Scientist: This site on the BRCT domain of rice DNA polymerase lambda mixes leucines with charged side chains and exposed backbone. How can a 91-residue minibinder cover the greasy parts while satisfying the polar ones?

The target sequence is DPDGMFRGVSAFVVPHAVQSRRLEVWKQRLAQMGGRVQEKLAAKGGGGAVTHVLAADAKALLRELDAAWLHRFRGSVVSFEWLEECLKSGERLPEHKFAI

The starting binder is GPDDLSEEELRRKYRDWNRSQFERYRPSFRRGLRRYLWAKKNGAAGAAPPPPGQPVPADPEVEAAVDAVFRRIEADPEAYAEIYKEVMRAQ

In silico complex, binder last:
Amino acid sequence: DPDGMFRGVSAFVVPHAVQSRRLEVWKQRLAQMGGRVQEKLAAKGGGGAVTHVLAADAKALLRELDAAWLHRFRGSVVSFEWLEECLKSGERLPEHKFAI
Amino acid sequence: GPDDLSEEELRRKYRDWNRSQFERYRPSFRRGLRRYLWAKKNGAAGAAPPPPGQPVPADPEVEAAVDAVFRRIEADPEAYAEIYKEVMRAQ
Repeated sequence: DPDGMFRGVSAFVVPHAVQSRRLEVWKQRLAQMGGRVQEKLAAKGGGGAVTHVLAADAKALLRELDAAWLHRFRGSVVSFEWLEECLKSGERLPEHKFAI
Repeated sequence: GPDDLSEEELRRKYRDWNRSQFERYRPSFRRGLRRYLWAKKNGAAGAAPPPPGQPVPADPEVEAAVDAVFRRIEADPEAYAEIYKEVMRAQ
């Protein structure tokens, strides 16, 4: 849905510390509402630039991602609470309130 | 593999991450923390904080509390994550 609340969101979803079923539901909801789910952090592929990294917490994040990569990343690094609260409210909430 | 990080390595990465985030967001965090602590001091007496984006009244006790939190985080960067969450959720 190009007019969905996650239009322009291209998210990499960190799988640690979350049940697989919950991850799949969240990925589906992102996609249904205009977002894009990136399954890999490929080196700079053409149109696949990641804007958001979603993780359960900082430890999950750091198990998955290299510190050097995270230092260079200029998008939003947020907890899954951002996604959950957006879905509850029906609007895209400020990412900084959910920053990891 | 990378998912075999020792407890010590993960703790170090977590500390360094928190330190870097604290430094990156230092000015906005200080403003949010000041507002948060002002509200905690004055809320029991029924005082509401000014609207968001407006500074709270100057209060030396609040500034001292802000400084104490900053010293705590500088000594133990891992504290930043939970304090930040508490402060930003209150906004």

Colleague: We can compare variants, bearing in mind that every structure and shift in binding is computed, not measured. Each round alters the best design so far, which we call the reference.

Scientist: Take Y84T with R89A, in binder helix 3. Y84 hydrogen-bonds to the backbone of target H96 and rests against A99, while R89 forms a salt bridge with target E81. What happens?

Colleague: Computed binding goes down. The variant has no reliable bound arrangement, and the loss cannot be assigned to either change alone.

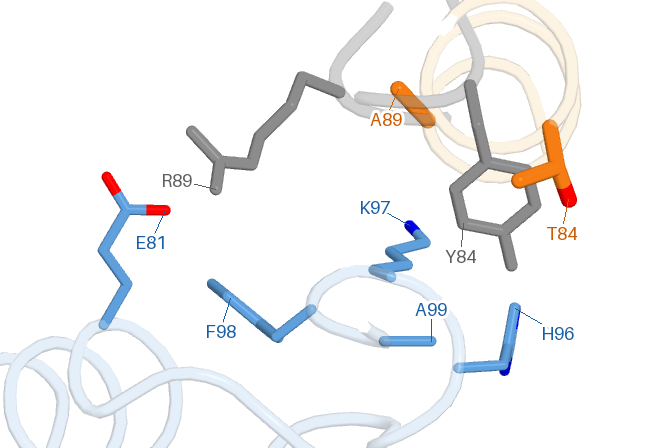
Y84T and R89A near target E81, H96, K97, F98 and A99, with old side chains gray, new ones orange and target residues blue. Only one of the repeated predictions is pictured each time, with dashes for its possible hydrogen bonds; the text counts only contacts that most of the models share.

Scientist: What about K13Y, in helix 1? The lysine touches target L62 and hydrogen-bonds to its backbone.

Colleague: That brings a large predicted loss. The binder's placement is uncertain, though a rigid ring may fit poorly where a flexible chain lies.

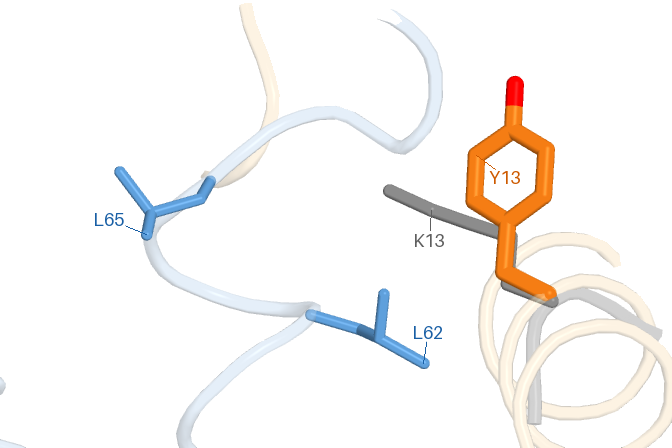
K13Y beside target L62 and L65.

Scientist: And Y84D alone, replacing the tyrosine that meets target H96 and A99?

Colleague: Predicted affinity falls. There is no dependable structure to inspect, but a short, charged side chain may cover this patch poorly and be costly to strip of water.

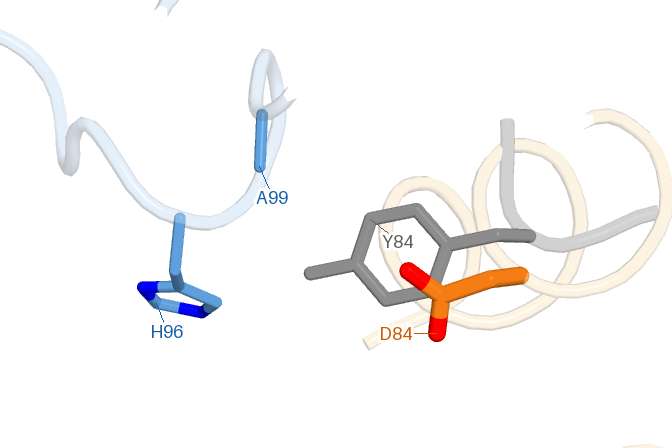
Y84D near target H96 and A99.

Scientist: Next come W17I and K85Y. W17, in helix 1, nestles against target L61, L62 and L70, while K85, in helix 3, only grazes target E81.

Colleague: Computed binding goes down sharply, and no clear pose emerges. Losing the broad ring over those leucines is a plausible cause, although the pair does not isolate it.

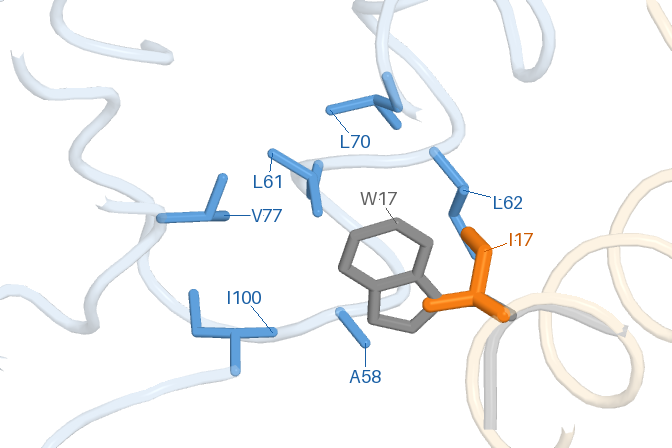
W17I laid onto the earlier design's pose, near target L61, L62, L70 and I100.

Scientist: How does Y84M fare, again giving up the tyrosine's contacts with target H96 and A99?

Colleague: Predicted affinity is about level, so the reference stays. M84 makes no lasting contact, but binder M88 now leans on target K97. The tyrosine's hydrogen bond seems dispensable, perhaps provided a sizeable, uncharged side chain remains.

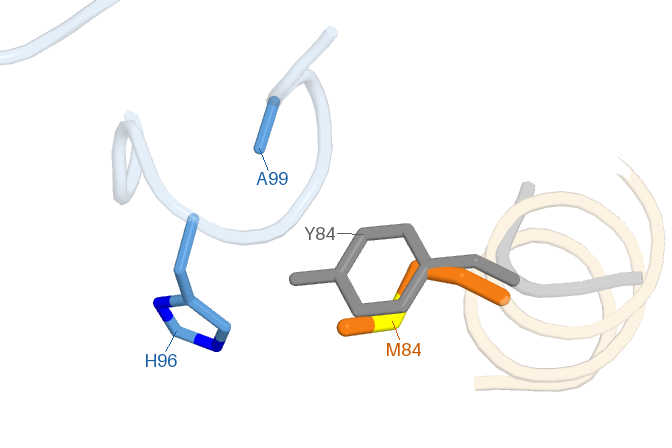
Y84M near target H96 and A99.

Scientist: Suppose W17L is the only change, putting leucine where tryptophan meets the three target leucines.

Colleague: It is expected to hurt badly. The modelled complex is unreliable, but I infer that being hydrophobic is insufficient here: tryptophan's size and flat shape probably matter.

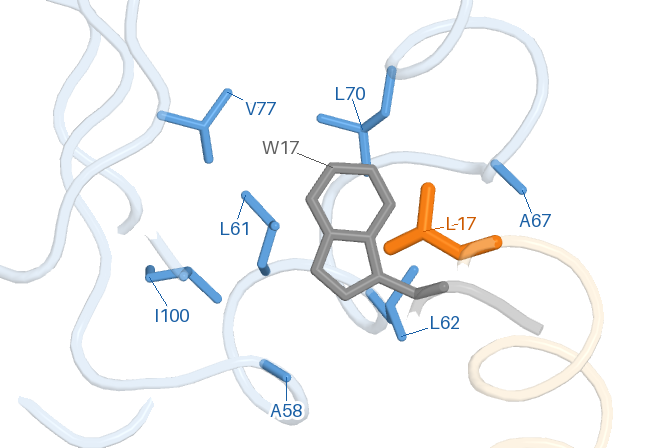
W17L among target residues including L61, L62 and L70.

Scientist: Then W17V with R89A, replacing both that ring and the arginine paired with target E81?

Colleague: Predicted affinity decreases steeply, with no trustworthy pose. The two effects are entangled, though valine is even smaller than leucine and probably covers too little. The starting design is still the reference.

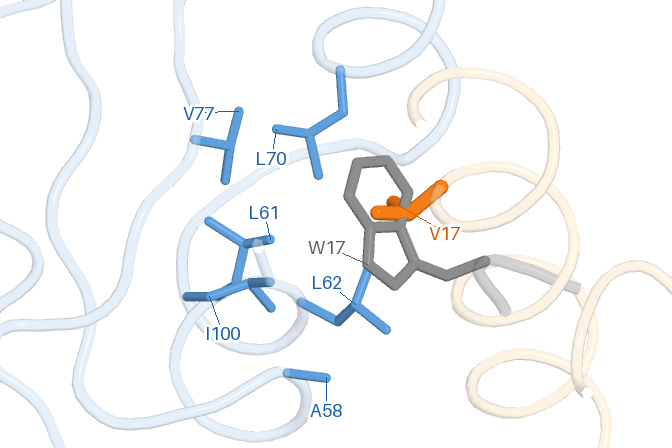
W17V near target L61, L62, L70 and I100.

Scientist: Consider Y14Q, in helix 1. This tyrosine lies against target A58, K59 and L62.

Colleague: Predicted affinity rises, and this becomes the reference. Q14 still touches K59 and L62, and a slimmer polar chain may sit more comfortably beside the lysine. Binder K13 loses its hydrogen bond to target L62, so that bond alone is unlikely to explain the K13Y result.

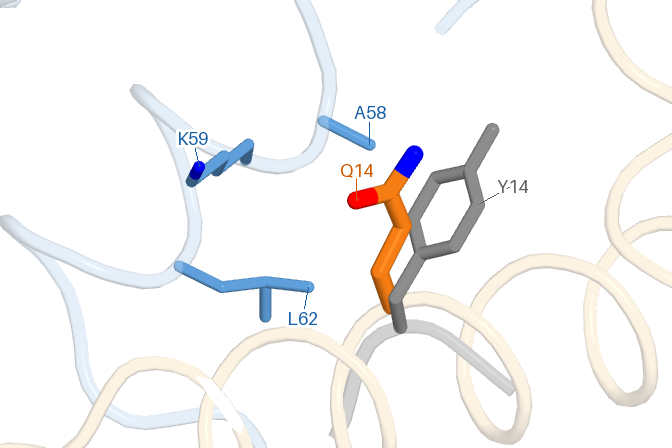
Y14Q beside target A58, K59 and L62.

Scientist: What does L5R do? That leucine sits in a binder loop, with no persistent target contact.

Colleague: Computed binding goes far down, and the docking becomes uncertain. Contacts do not explain this. The added positive charge might be unwelcome near target K59 and R63, or it might disturb the binder itself.

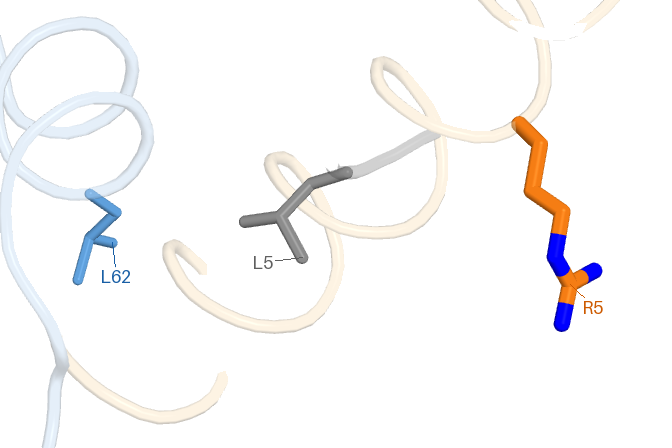
L5R laid onto the earlier design's pose, with target L62.

Scientist: Now pair Q14E with R24A, both in helix 1. Q14 touches target K59 and L62. R24, close to target R74 in the starting design, has no stable contact in the reference.

Colleague: Together they give a predicted gain, and both carry forward. E14 rests on target A58, while A24 holds no contact. Lowering the binder's positive charge may suit a surface bearing K59, R63 and R74, but no new salt bridge appears, and this round cannot divide the credit.

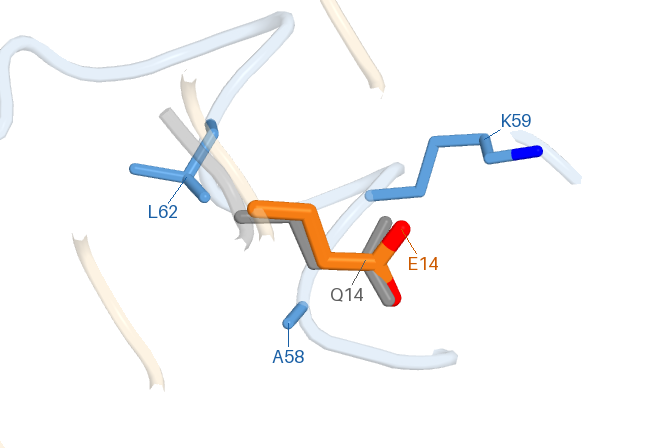
Q14E beside target A58, K59 and L62.

Scientist: And R89E? Here the arginine bridges to target E81, hydrogen-bonds to the K97 backbone and lies against F98.

Colleague: The predicted loss is large. No convincing complex forms, probably because glutamate cannot donate that hydrogen bond and would face the like charge of E81.

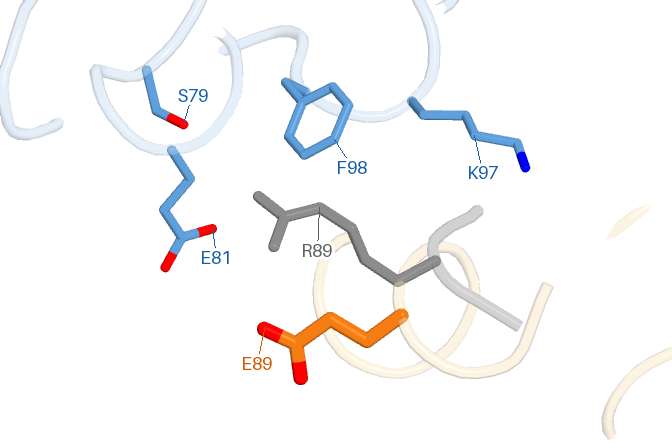
R89E near target S79, E81, K97 and F98.

Scientist: What if E14Y restores the tyrosine, replacing the glutamate that touches target A58?

Colleague: Predicted affinity falls a long way, so E14 stays. The new contacts cannot be read with confidence, but the direction agrees with Y14Q: this position seems to prefer a smaller, more polar side chain.

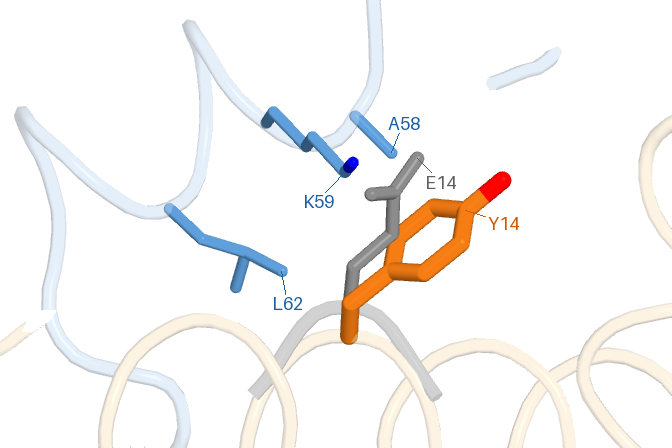
E14Y beside target A58, K59 and L62.

Scientist: Farther along helix 1 is S28L. The serine has no regular partner on the target.

Colleague: Computed binding goes up, making this the reference. L28 reaches target H96, and binder W17, Y25 and M88 gain contacts with target I100, A99 and K97, respectively. The longer nonpolar chain may help settle the binder against the target's C-terminal stretch.

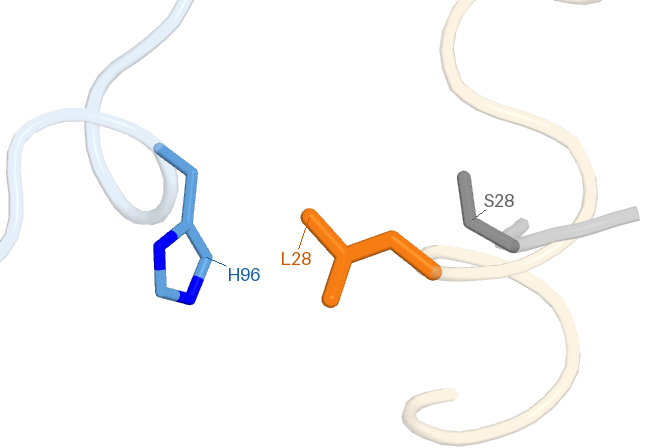
S28L beside target H96.

Scientist: How about P2D with Q21L? P2, in a binder loop, just brushes target R63. Q21, in helix 1, hydrogen-bonds to the backbone of target I100.

Colleague: That pair is expected to hurt greatly. D2 still only skims R63, and L21 touches I100 without the hydrogen bond. Binder M88 also loses target K97, and binder R89 loses a hydrogen bond to target S79. I suspect leucine leaves the I100 backbone unsatisfied, but P2D may contribute.

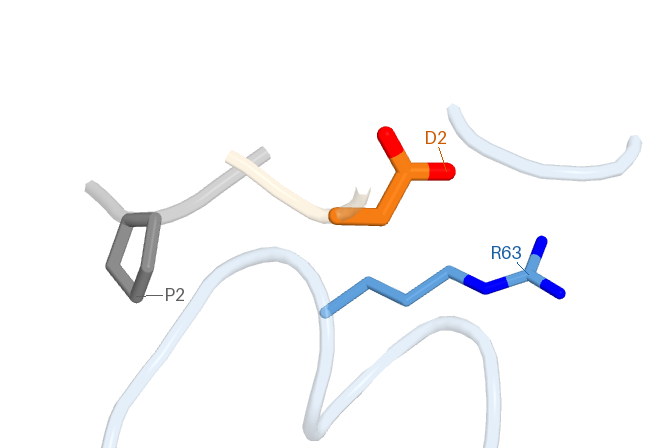
P2D near target R63, with the old binder laid onto the new pose.

Scientist: Does A24R matter? The alanine makes no sustained contact with the target.

Colleague: Computed binding is essentially unchanged, and the reference keeps A24. The arginine hydrogen-bonds to the backbone of target G75, while binder L10 loses contact with target L62, so the effects may cancel. This hints that Q14E drives the earlier paired gain, although the binder now also carries L28.

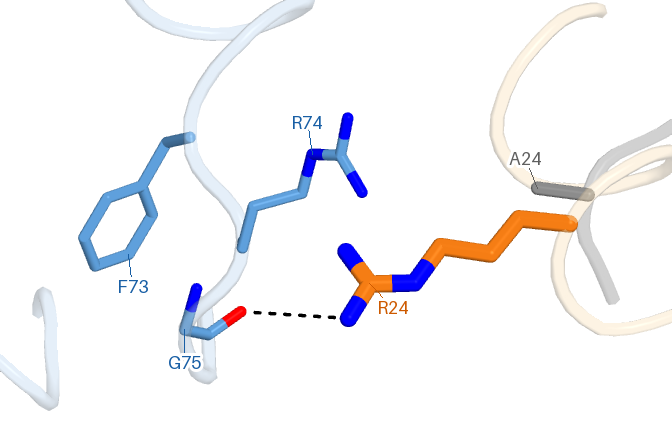
A24R near target F73, R74 and G75.

Scientist: And L5V? In this reference, the loop leucine lightly touches target L62 and R63.

Colleague: Predicted affinity holds roughly steady, so L5 remains. Valine keeps no consistent contact, suggesting those light touches contribute little. The trouble with arginine here may lie in its charge or length.

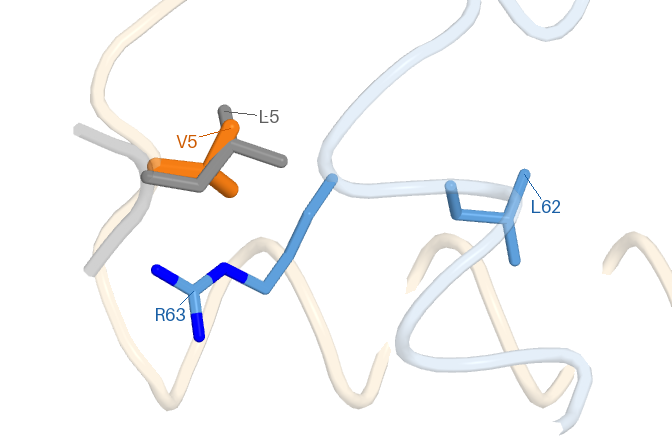
L5V near target L62 and R63.

Scientist: Which design comes out best overall?

Colleague: The one carrying Y14E, R24A and S28L, a large predicted gain over the start, with a confidently modelled interface.

Its sequence is GPDDLSEEELRRKERDWNRSQFEAYRPLFRRGLRRYLWAKKNGAAGAAPPPPGQPVPADPEVEAAVDAVFRRIEADPEAYAEIYKEVMRAQ

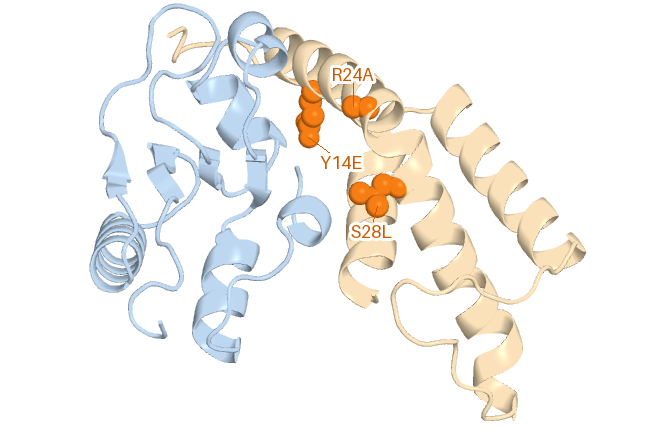
The whole final complex, with the target pale blue, the binder pale orange and side chains that differ from the start as orange spheres.

Scientist: So what does this target want from a binder?

Colleague: The predictions favor a broad aromatic anchor flanked by polar contacts. Binder W17 covers target L61, L62, L70, H71 and I100, and both W17 and Q21 hydrogen-bond to the I100 backbone. Along the same helix, binder L10 lies against target K59, L62 and R63, Y25 meets target A99, and leucine at 28 reaches target H96. Position 14 does best with glutamate or glutamine.

On helix 3, they favor arginine at 89, pairing with target E81 and hydrogen-bonding to S79 and the K97 backbone, with binder M88 packed alongside. Position 84 accepts tyrosine or methionine. Elsewhere, 24 tolerates alanine or arginine, and 5 tolerates leucine or valine.

They disfavor smaller aliphatic residues at 17, tyrosine at 13 or 14, aspartate at 84, glutamate at 89 and arginine at 5. Keeping a hydrogen-bonding side chain at 21 also looks prudent, though that rests on a paired change.